# Side-chain changes in an antibody Fv against a LuxR-type protein

The target was an HTH LuxR-type domain-containing protein from Advenella: MINSNPTMMQKMALLTPREKEVLKLLGKGLPNKVVAAMLGVTERTIEAHRAHIFRKMKVRNLVHLLYGCTTLESL

The starting Fv, numbered sequentially along each chain: VH: EVQLLESGGRLVQPGGSLTLSCAASGFTFSRYIMSWLRQAPGKGLEWVSGITYGGGFTYYAASVKGRFTISRDNSKNTLYLQMNSLTADDTAVYYCAKVDFNYDTDNLRMYWGQGTLVTVSS VL: DIQMTQSPSTLSASVGDRVNITCRASQSVDGYLAWYQQKPGKAPKFLMYKTNNLDTGVPSRFSGSGSGTEFTLTISSLQPDDFATYYCQHHGSIRLTFGQGTKVEIK

The two are predicted to dock like this:
């Protein structure tokens, strides 16, 4: 298991189970429309989850998250 | 210093298969996203595939999706590209690249290997 | 996938000329656009990132501009060392898409 620092693990712990599920799918590069369909929700709901994830993880966008968070893959 | 050494490029017939390898040293391999890129003779640069730290997410250019598989073995510091159903359009020098993202500046810098030539010819 | 289209494909110029190379993206790249220089037989050389941030050691005659979907690389006074092929690259994704290149040739 790769852990780049305890702060990142603490941020990951703030995510709800649903947010972790969304994050895993976003990491696969799936568009919001596809993620929404897979989870049985609207694209607007996925956009809200994205905003919460980025806020909790203290990142500006998905690319920041993917390049900055080595623990993402442990999900 | 970053060192990337690609190998496995050779002449293959259309429809054939080939696995490329890239030996990495001079950095903690498991902490970096890696990519394959290619350049056909006399043509431009093309990003081919990318893979995250532990291999959990893989990404492909449309031109190779379904035919190529990127993988990595972090215990051997080696990146792989399995290429199937090759066509003449896949003829190129293939480069292994370390992708180094600076979180503070958003600079994304690539460190390139020397390349290995794949020729697909009937 | 984001498509990156450069223009012109080939540009003839003389030493001392001002050169502009355009890169258009199929959708907004939020300024995450890099430029590379490549000479025959050599690996690409990194010039700048995020539209206009020059890499260390890149001469100040190189500059970048643009936003949204349209970006420009400018060489203010072309030097003999600047005859090369230039590529734009979207770098705001793991998908590191390049433009097709613009070759700058001696007139």
């Amino acid at each position: 298991m790769i852990n780049s620092n305890p702060t990142m693990m603490q941020k990951m712990a703030l995510l709800t189970p649903r947010e972790k599920e969304v994050l895993k799918l976003l990491g696969k590069g799936l568009p919001n429309k596809v993620v929404a369909a897979m989870l049985g929700v609207t694209e607007r709901t996925i956009e809200a989850h994205r905003a919460h994830i980025f806020r909790k993880m203290k990142v500006r966008n998905l690319v920041h998250l993917l390049y900055g968070c080595t623990t993402l893959e442990s999900l | 210093e970053v060192q990337l050494l690609e190998s496995g490029g050779r002449l293959v017939q259309p429809g054939g298969s080939l696995t490329l390898s890239c030996a990495a040293s001079g950095f903690t391999f498991s902490r970096y996203i890696m990519s394959w890129l290619r350049q056909a003779p006399g043509k431009g640069l093309e990003w081919v595939s990318g893979i995250t730290y532990g291999g959990g997410f893989t990404y492909y250019a449309a031109s190779v999706k379904g035919r190529f598989t990127i993988s990595r073995d972090n215990s051997k510091n080696t990146l792989y590209l399995q290429m199937n159903s090759l066509t003449a359009d896949d003829t190129a020098v293939y480069y292994c690249a370390k992708v180094d993202f600076n979180y503070d500046t958003d600079n994304l810098r690539m460190y390139w290997g020397q390349g290995t030539l794949v020729t697909v010819s009937s | 996938d984001i498509q990156m289209t450069q223009s012109p494909s080939t540009l003839s110029a003389s030493v001392g000329d001002r050169v502009n190379i355009t890169c258009r993206a199929s959708q907004s790249v939020d300024g995450y656009l890099a430029w590379y220089q490549q000479k025959p037989g050599k690996a690409p050389k990194f010039l700048m990132y995020k539209t206009n941030n020059l890499d260390t050691g890149v001469p100040s005659r190189f500059s970048g501009s643009g936003s949204g979907t349209e970006f420009t690389l400018t060489i203010s006074s072309l030097q003999p060392d600047d005859f090369a092929t230039y590529y734009c690259q979207h770098h705001g994704s793991i998908r590191l898409t390049f433009g097709q290149g613009t070759k700058v040739e001696i007139k």

All structures were model-generated, and binding effects were predicted from them rather than measured.

## Trial 1

VH G55N, Y103S and D106N came together. Gly55's backbone had hydrogen-bonded to target Glu73, Tyr103 had packed against target His64 and Gly68, and Asp106 had salt-bridged target Arg60 and hydrogen-bonded to His64. Consider this combination, which worsened predicted binding. No reliable pose emerged, perhaps because both a ring and a charge pair were removed.

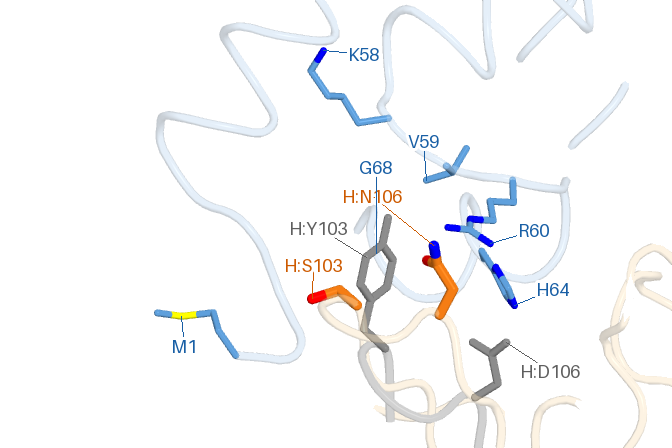
VH Y103S and D106N near target Arg60, His64 and Gly68, with old side chains gray, new ones orange and target residues blue. Dashes in these pictures mark polar contacts in a single prediction; the description keeps to bonds found in a majority of the models.

## Trial 2

VH Y59I joined VL Y32F and G92N. Tyr59 had hydrogen-bonded to target Gly27's backbone and packed against Lys28, Tyr32 had hydrogen-bonded to target Asn61, and Gly92 had grazed target Val63. The variant behaved as a compromised binder in the model. Its placement was uncertain, though losing the tyrosine hydroxyls may have mattered.

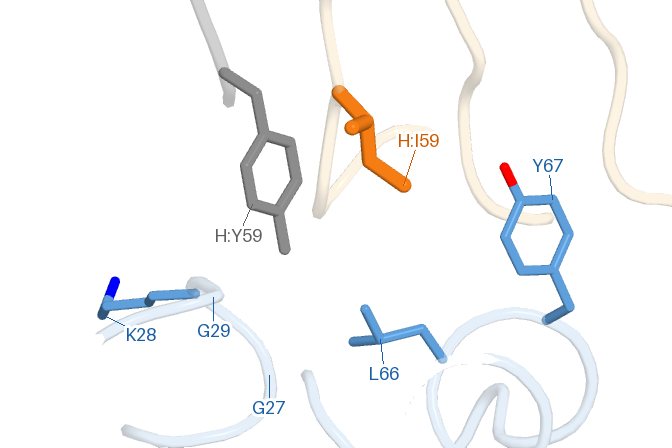
VH Y59I near target Gly27, Lys28 and Tyr67.

## Trial 3

VH Y59W and V99I enlarged Tyr59, beside target Gly27 and Lys28, and Val99, against target Tyr67. When it came to this pair, predicted binding got far better, and it became the reference. Trp59 kept the Gly27 bond and reached target Leu66 and Tyr67, while Ile99 stayed on Tyr67. The larger side chains probably covered this hydrophobic patch more fully.

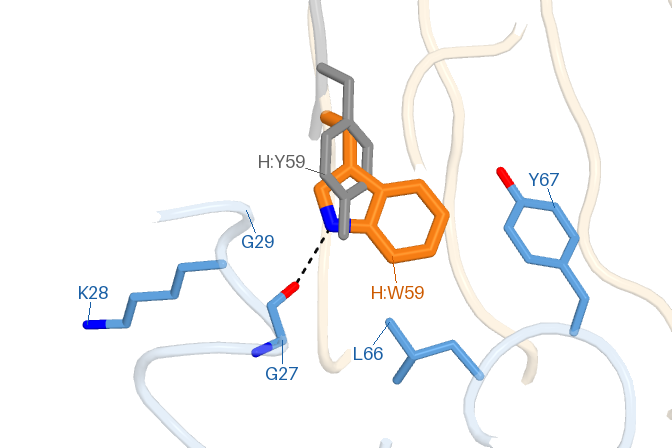
VH Y59W near target Gly27, Leu66 and Tyr67.

## Trial 4

VH G55S and Y103P came next. Gly55 now lacked steady contacts, whereas Tyr103 had hydrogen-bonded to target Lys58, Arg60 and His64 and packed against His64 and Gly68. Predicted binding under these changes was impaired. Ser55 found no partner, Pro103 kept only a backbone bond to Arg60, and VH Trp59 lost its bond to target Gly27. These losses apparently went uncompensated.

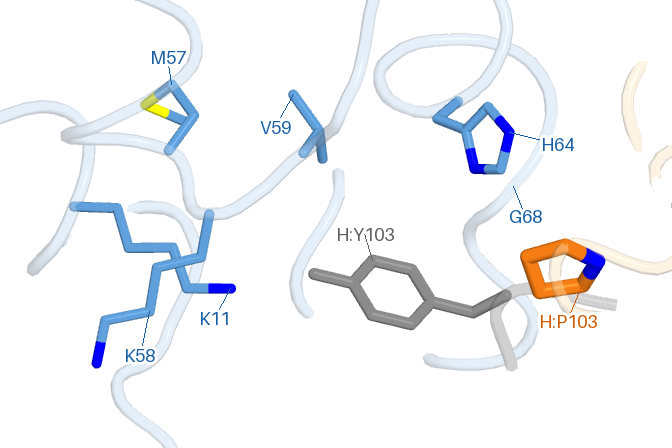
VH Y103P near target Lys58, His64 and Gly68.

## Trial 5

VH G56S and VL H91S altered residues that had only brushed target Leu75 and Val63, respectively. Consider this pair, which greatly worsened predicted binding. The complex could not be modelled confidently, and such faint contacts did not explain why.

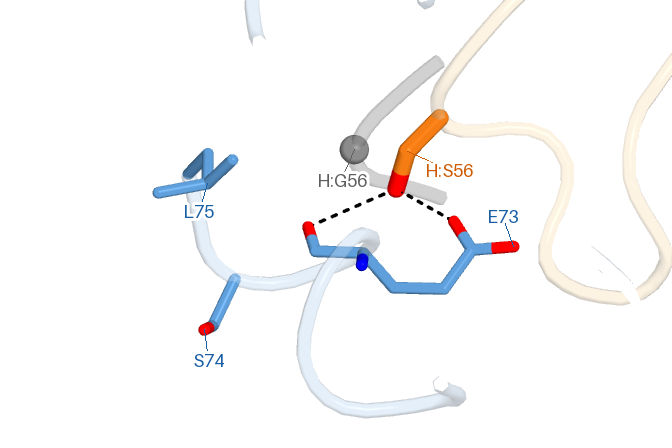
VH G56S near target Glu73, Ser74 and Leu75.

## Trial 6

VH Y53P, G54S and Y103D were combined. Tyr53 had hydrogen-bonded to the backbone of target Leu66, Tyr67 and Cys69, Gly54 had grazed target Glu73, and Tyr103 had bound around target Arg60 and His64. The variant behaved as a severely compromised binder in the model, without a dependable pose. Removing both aromatic anchors may have cost too much.

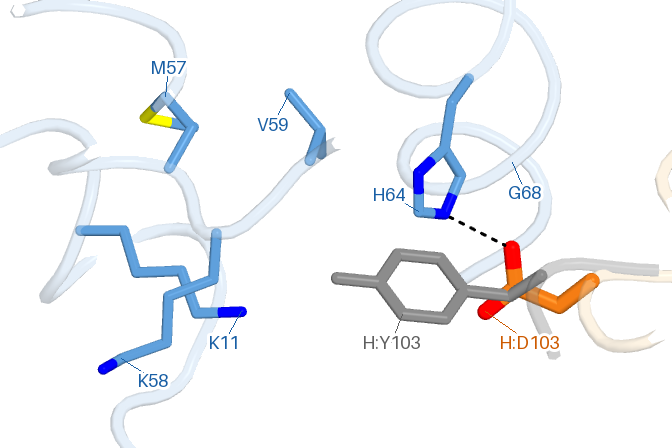
VH Y103D near target Lys58, His64 and Gly68.

## Trial 7

VH I33A, Y53P and G56S replaced Ile33 on target Tyr67, Tyr53 against target Cys69 and Thr70, and Gly56 near target Leu75. With this trio, predicted binding got better, and all were carried forward.

Ala33 still touched Tyr67, Pro53 rested on target Ser74, and Ser56 gripped Leu75 through packing and both backbone and side-chain hydrogen bonds. VH Trp59 exchanged its hydrogen bond to target Gly27 for one to Tyr67. Proline may have shaped CDR-H2 to receive the target's tail. Y53P and G56S had each appeared in losing variants, so their companions evidently mattered.

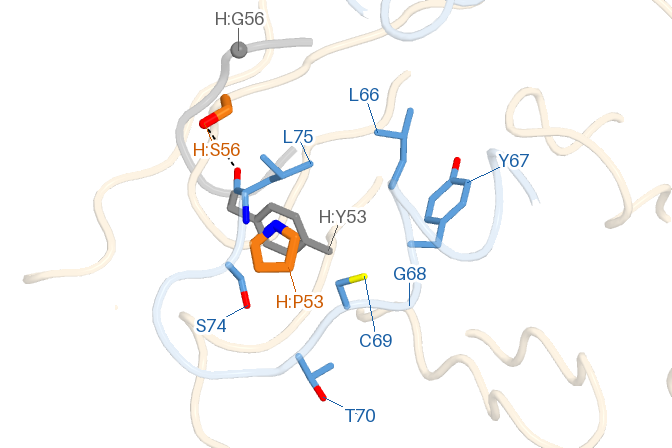
VH Y53P and G56S near target Thr70, Ser74 and Leu75.

## Trial 8

VH T52S and L108Y accompanied VL L96I. Thr52 had packed against target Leu66 and Leu75 and hydrogen-bonded to Leu75's backbone, while both leucines had pressed on target Tyr67. Predicted binding under these changes was badly impaired. Tyr108 still met Tyr67, but Ile96 hardly reached it, and Ser52 merely grazed Leu66. Threonine's methyl and leucine's branching had probably given a closer fit.

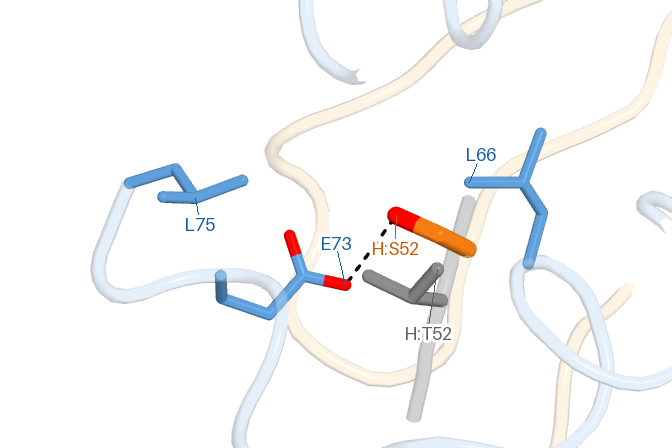
VH T52S near target Leu66 and Leu75.

## Trial 9

VH R31V, I99F and Y103N replaced residues lying against target Thr70, Tyr67 and the Arg60–His64 patch, respectively. Consider this set, which left predicted binding about the same, so the reference stayed. Val31 and Phe99 kept their partners, while Asn103 retained the backbone bond to Arg60 and hydrogen-bonded to His64. These positions seemed tolerant, although opposing effects could have cancelled.

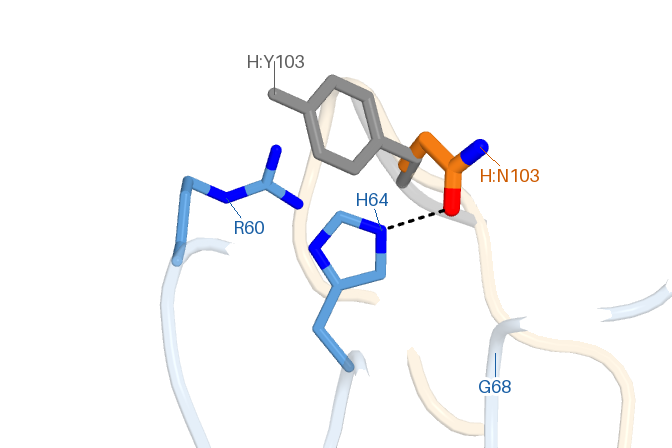
VH Y103N near target Arg60 and His64.

## Trial 10

VH G55S, Y103P and D104E joined VL H91S. Gly55's backbone had bonded to target Leu75, Tyr103 had engaged target Arg60 and His64, and Asp104 and His91 had skimmed Arg60 and target Val63, respectively. The variant behaved as an improved binder in the model and became the reference.

Ser55 and Pro103 preserved the backbone bonds, Pro103 packed against His64, and Glu104 and Ser91 remained peripheral. VL Ile94 gained contact with target Gly27. Proline may have stiffened CDR-H3, but the contacts explained little, and G55S with Y103P had fared worse on the earlier background of Trial 4.

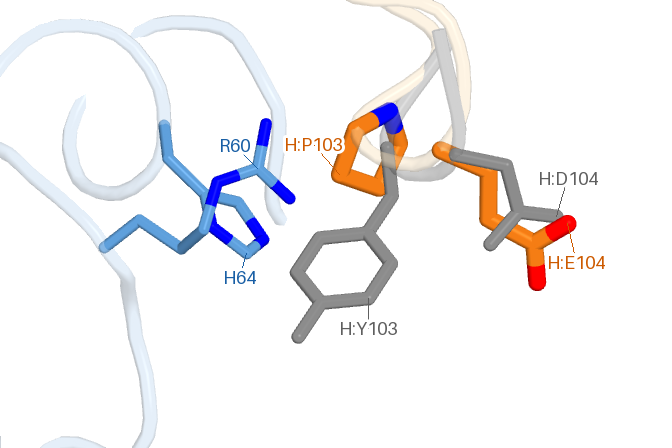
VH Y103P and D104E near target Arg60 and His64.

## Trial 11

VH T52V and F101E altered Thr52, which had hydrogen-bonded to target Leu75, and Phe101, which had covered target Val63, His64, Tyr67 and Gly68. When it came to this pair, predicted binding got far worse, and no pose was trustworthy. Valine lacks the hydroxyl, and glutamate probably suited the largely nonpolar patch poorly.

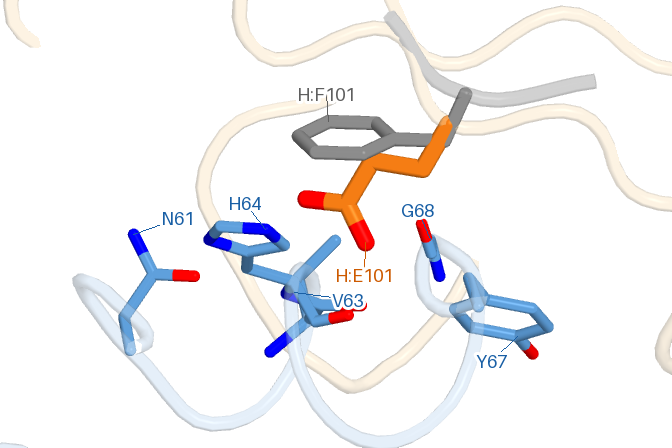
VH F101E, laid onto the reference pose, near target Val63, His64 and Tyr67.

## Trial 12

VH W59Y and I99V came with VL S91G. Trp59 had contacted target Lys28, Leu66 and Tyr67, Ile99 had touched Tyr67, and Ser91 had brushed target Val63. Predicted binding under these changes was severely impaired. Tyr59 bonded to target Gly27 but lost Leu66 and the Tyr67 hydrogen bond. Val99 stayed on Tyr67, Gly91 had no steady partner, and VH Thr52 released target Leu75. Thinner packing may have loosened neighboring contacts.

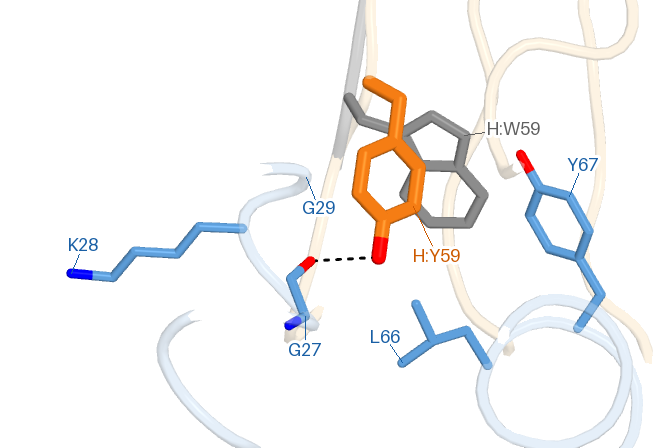
VH W59Y, with the reference laid onto the new pose, near target Gly27, Leu66 and Tyr67.

## Trial 13

VH S55D and F57L joined VL S91K and S93F. Ser55 had bonded to target Leu75, Phe57 had nestled among target Leu23, Gly27, Leu66 and Leu75, and the VL serines had grazed target Val63. Consider this set, which greatly worsened predicted binding. With no credible pose, underfilling the leucine cluster and adding charges were only possible causes.

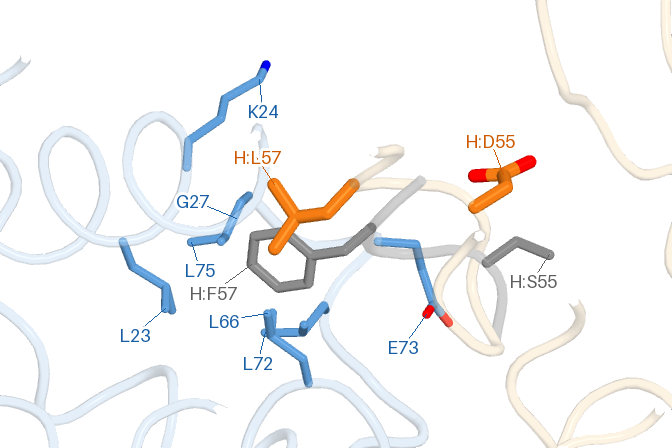
VH F57L and S55D near target Leu23, Leu66 and Leu75.

## Trial 14

VH S56G and W59Y reverted Ser56, which had held target Leu75, and Trp59, which had spanned target Lys28, Leu66 and Tyr67. The variant behaved as a compromised binder in the model. Gly56 scarcely met Leu75, VH Ser55 lost its bond there, and Tyr59 again bonded to target Gly27 while missing Leu66. Both the tail and the helix seemed less securely held.

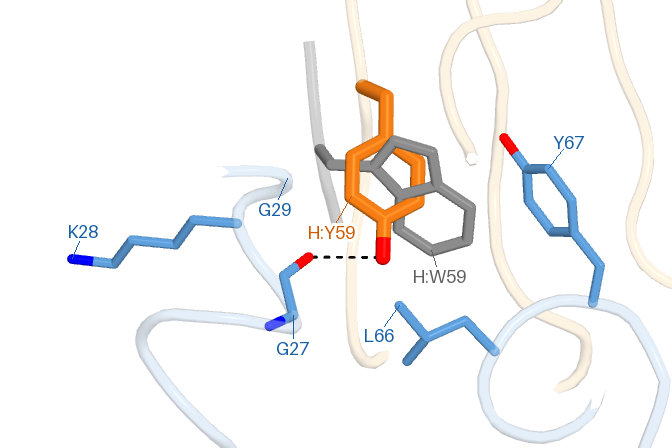
VH W59Y near target Gly27, Lys28 and Tyr67.

## Trial 15

VH S56E and F57D with VL L96K placed charges at positions that had touched target Leu75, the Leu23–Leu66 cluster and Tyr67, respectively. With these changes, predicted binding got far worse. The pose was unresolved, plausibly because burying charges against hydrophobic residues is costly.

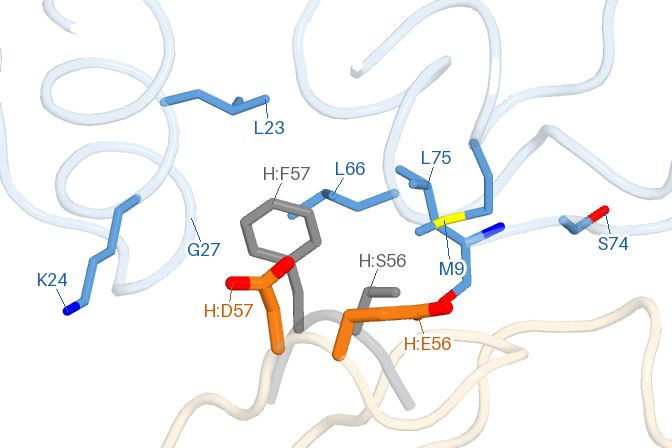
VH F57D and S56E, laid onto the reference pose, near target Leu23, Leu66 and Leu75.

## Trial 16

VH G54L and W59M replaced Gly54, backbone-bonded to target Leu75, and Trp59, spread across target Lys28, Leu66 and Tyr67. Predicted binding under this pair was impaired. Leu54 packed against target Ser74 and Leu75, but the backbone bonds from VH positions 54 and 55 vanished, and Met59 touched only Tyr67. Leucine may have distorted the turn, while methionine lacked the indole's breadth.

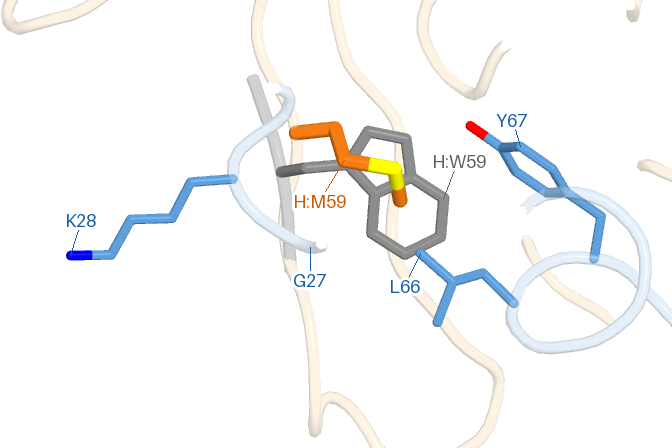
VH W59M near target Lys28, Leu66 and Tyr67.

## Trial 17

VH A33L and P103Y enlarged Ala33, against target Tyr67, and Pro103, beside target Arg60 and His64. Consider this pair, which greatly worsened predicted binding and left no convincing pose. Tyr103 had been accommodated alongside Ala33 before, so crowding by Leu33 was plausible, though not tested alone.

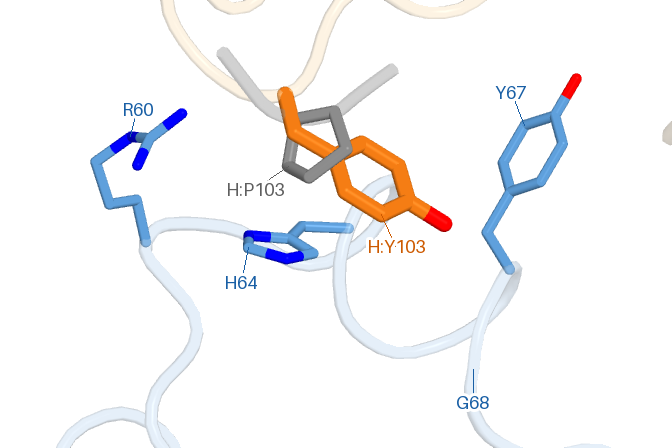
VH P103Y near target Arg60, His64 and Tyr67.

## What the predictions favor

The best design came from Trial 10 and was predicted to bind far better than the start: VH: EVQLLESGGRLVQPGGSLTLSCAASGFTFSRYAMSWLRQAPGKGLEWVSGITPGSSFTWYAASVKGRFTISRDNSKNTLYLQMNSLTADDTAVYYCAKIDFNPETDNLRMYWGQGTLVTVSS VL: DIQMTQSPSTLSASVGDRVNITCRASQSVDGYLAWYQQKPGKAPKFLMYKTNNLDTGVPSRFSGSGSGTEFTLTISSLQPDDFATYYCQHSGSIRLTFGQGTKVEIK

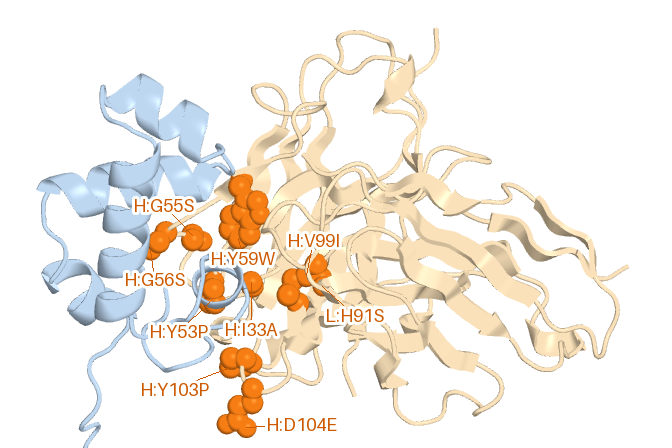
The final complex, with the target pale blue, the binder pale orange and side chains differing from the start as orange spheres.

Because changes came in groups, individual preferences remained inferences. The predictions favored a hydrophobic enclosure for target Tyr67, built from VH Ala33, Trp59, Ile99, Phe101 and Leu108 and VL Ile94 and Leu96. Tryptophan at VH 59 supplied both a hydrogen bond and reach to target Leu66, while aromatic VH Phe57 filled the neighboring leucine cluster.

At target Leu75, they favored small hydrogen-bonding residues in CDR-H2: Thr52, Gly54, Ser55 and Ser56, with Pro53 in the turn. Target Arg60 was met by acidic VH Asp106 and the backbone of VH 103, whose preferred side chain depended on context.

The predictions argued against charges on the hydrophobic patches, smaller residues at VH 52, 57 or 59, and added bulk at VH 54 or in place of VH Ala33.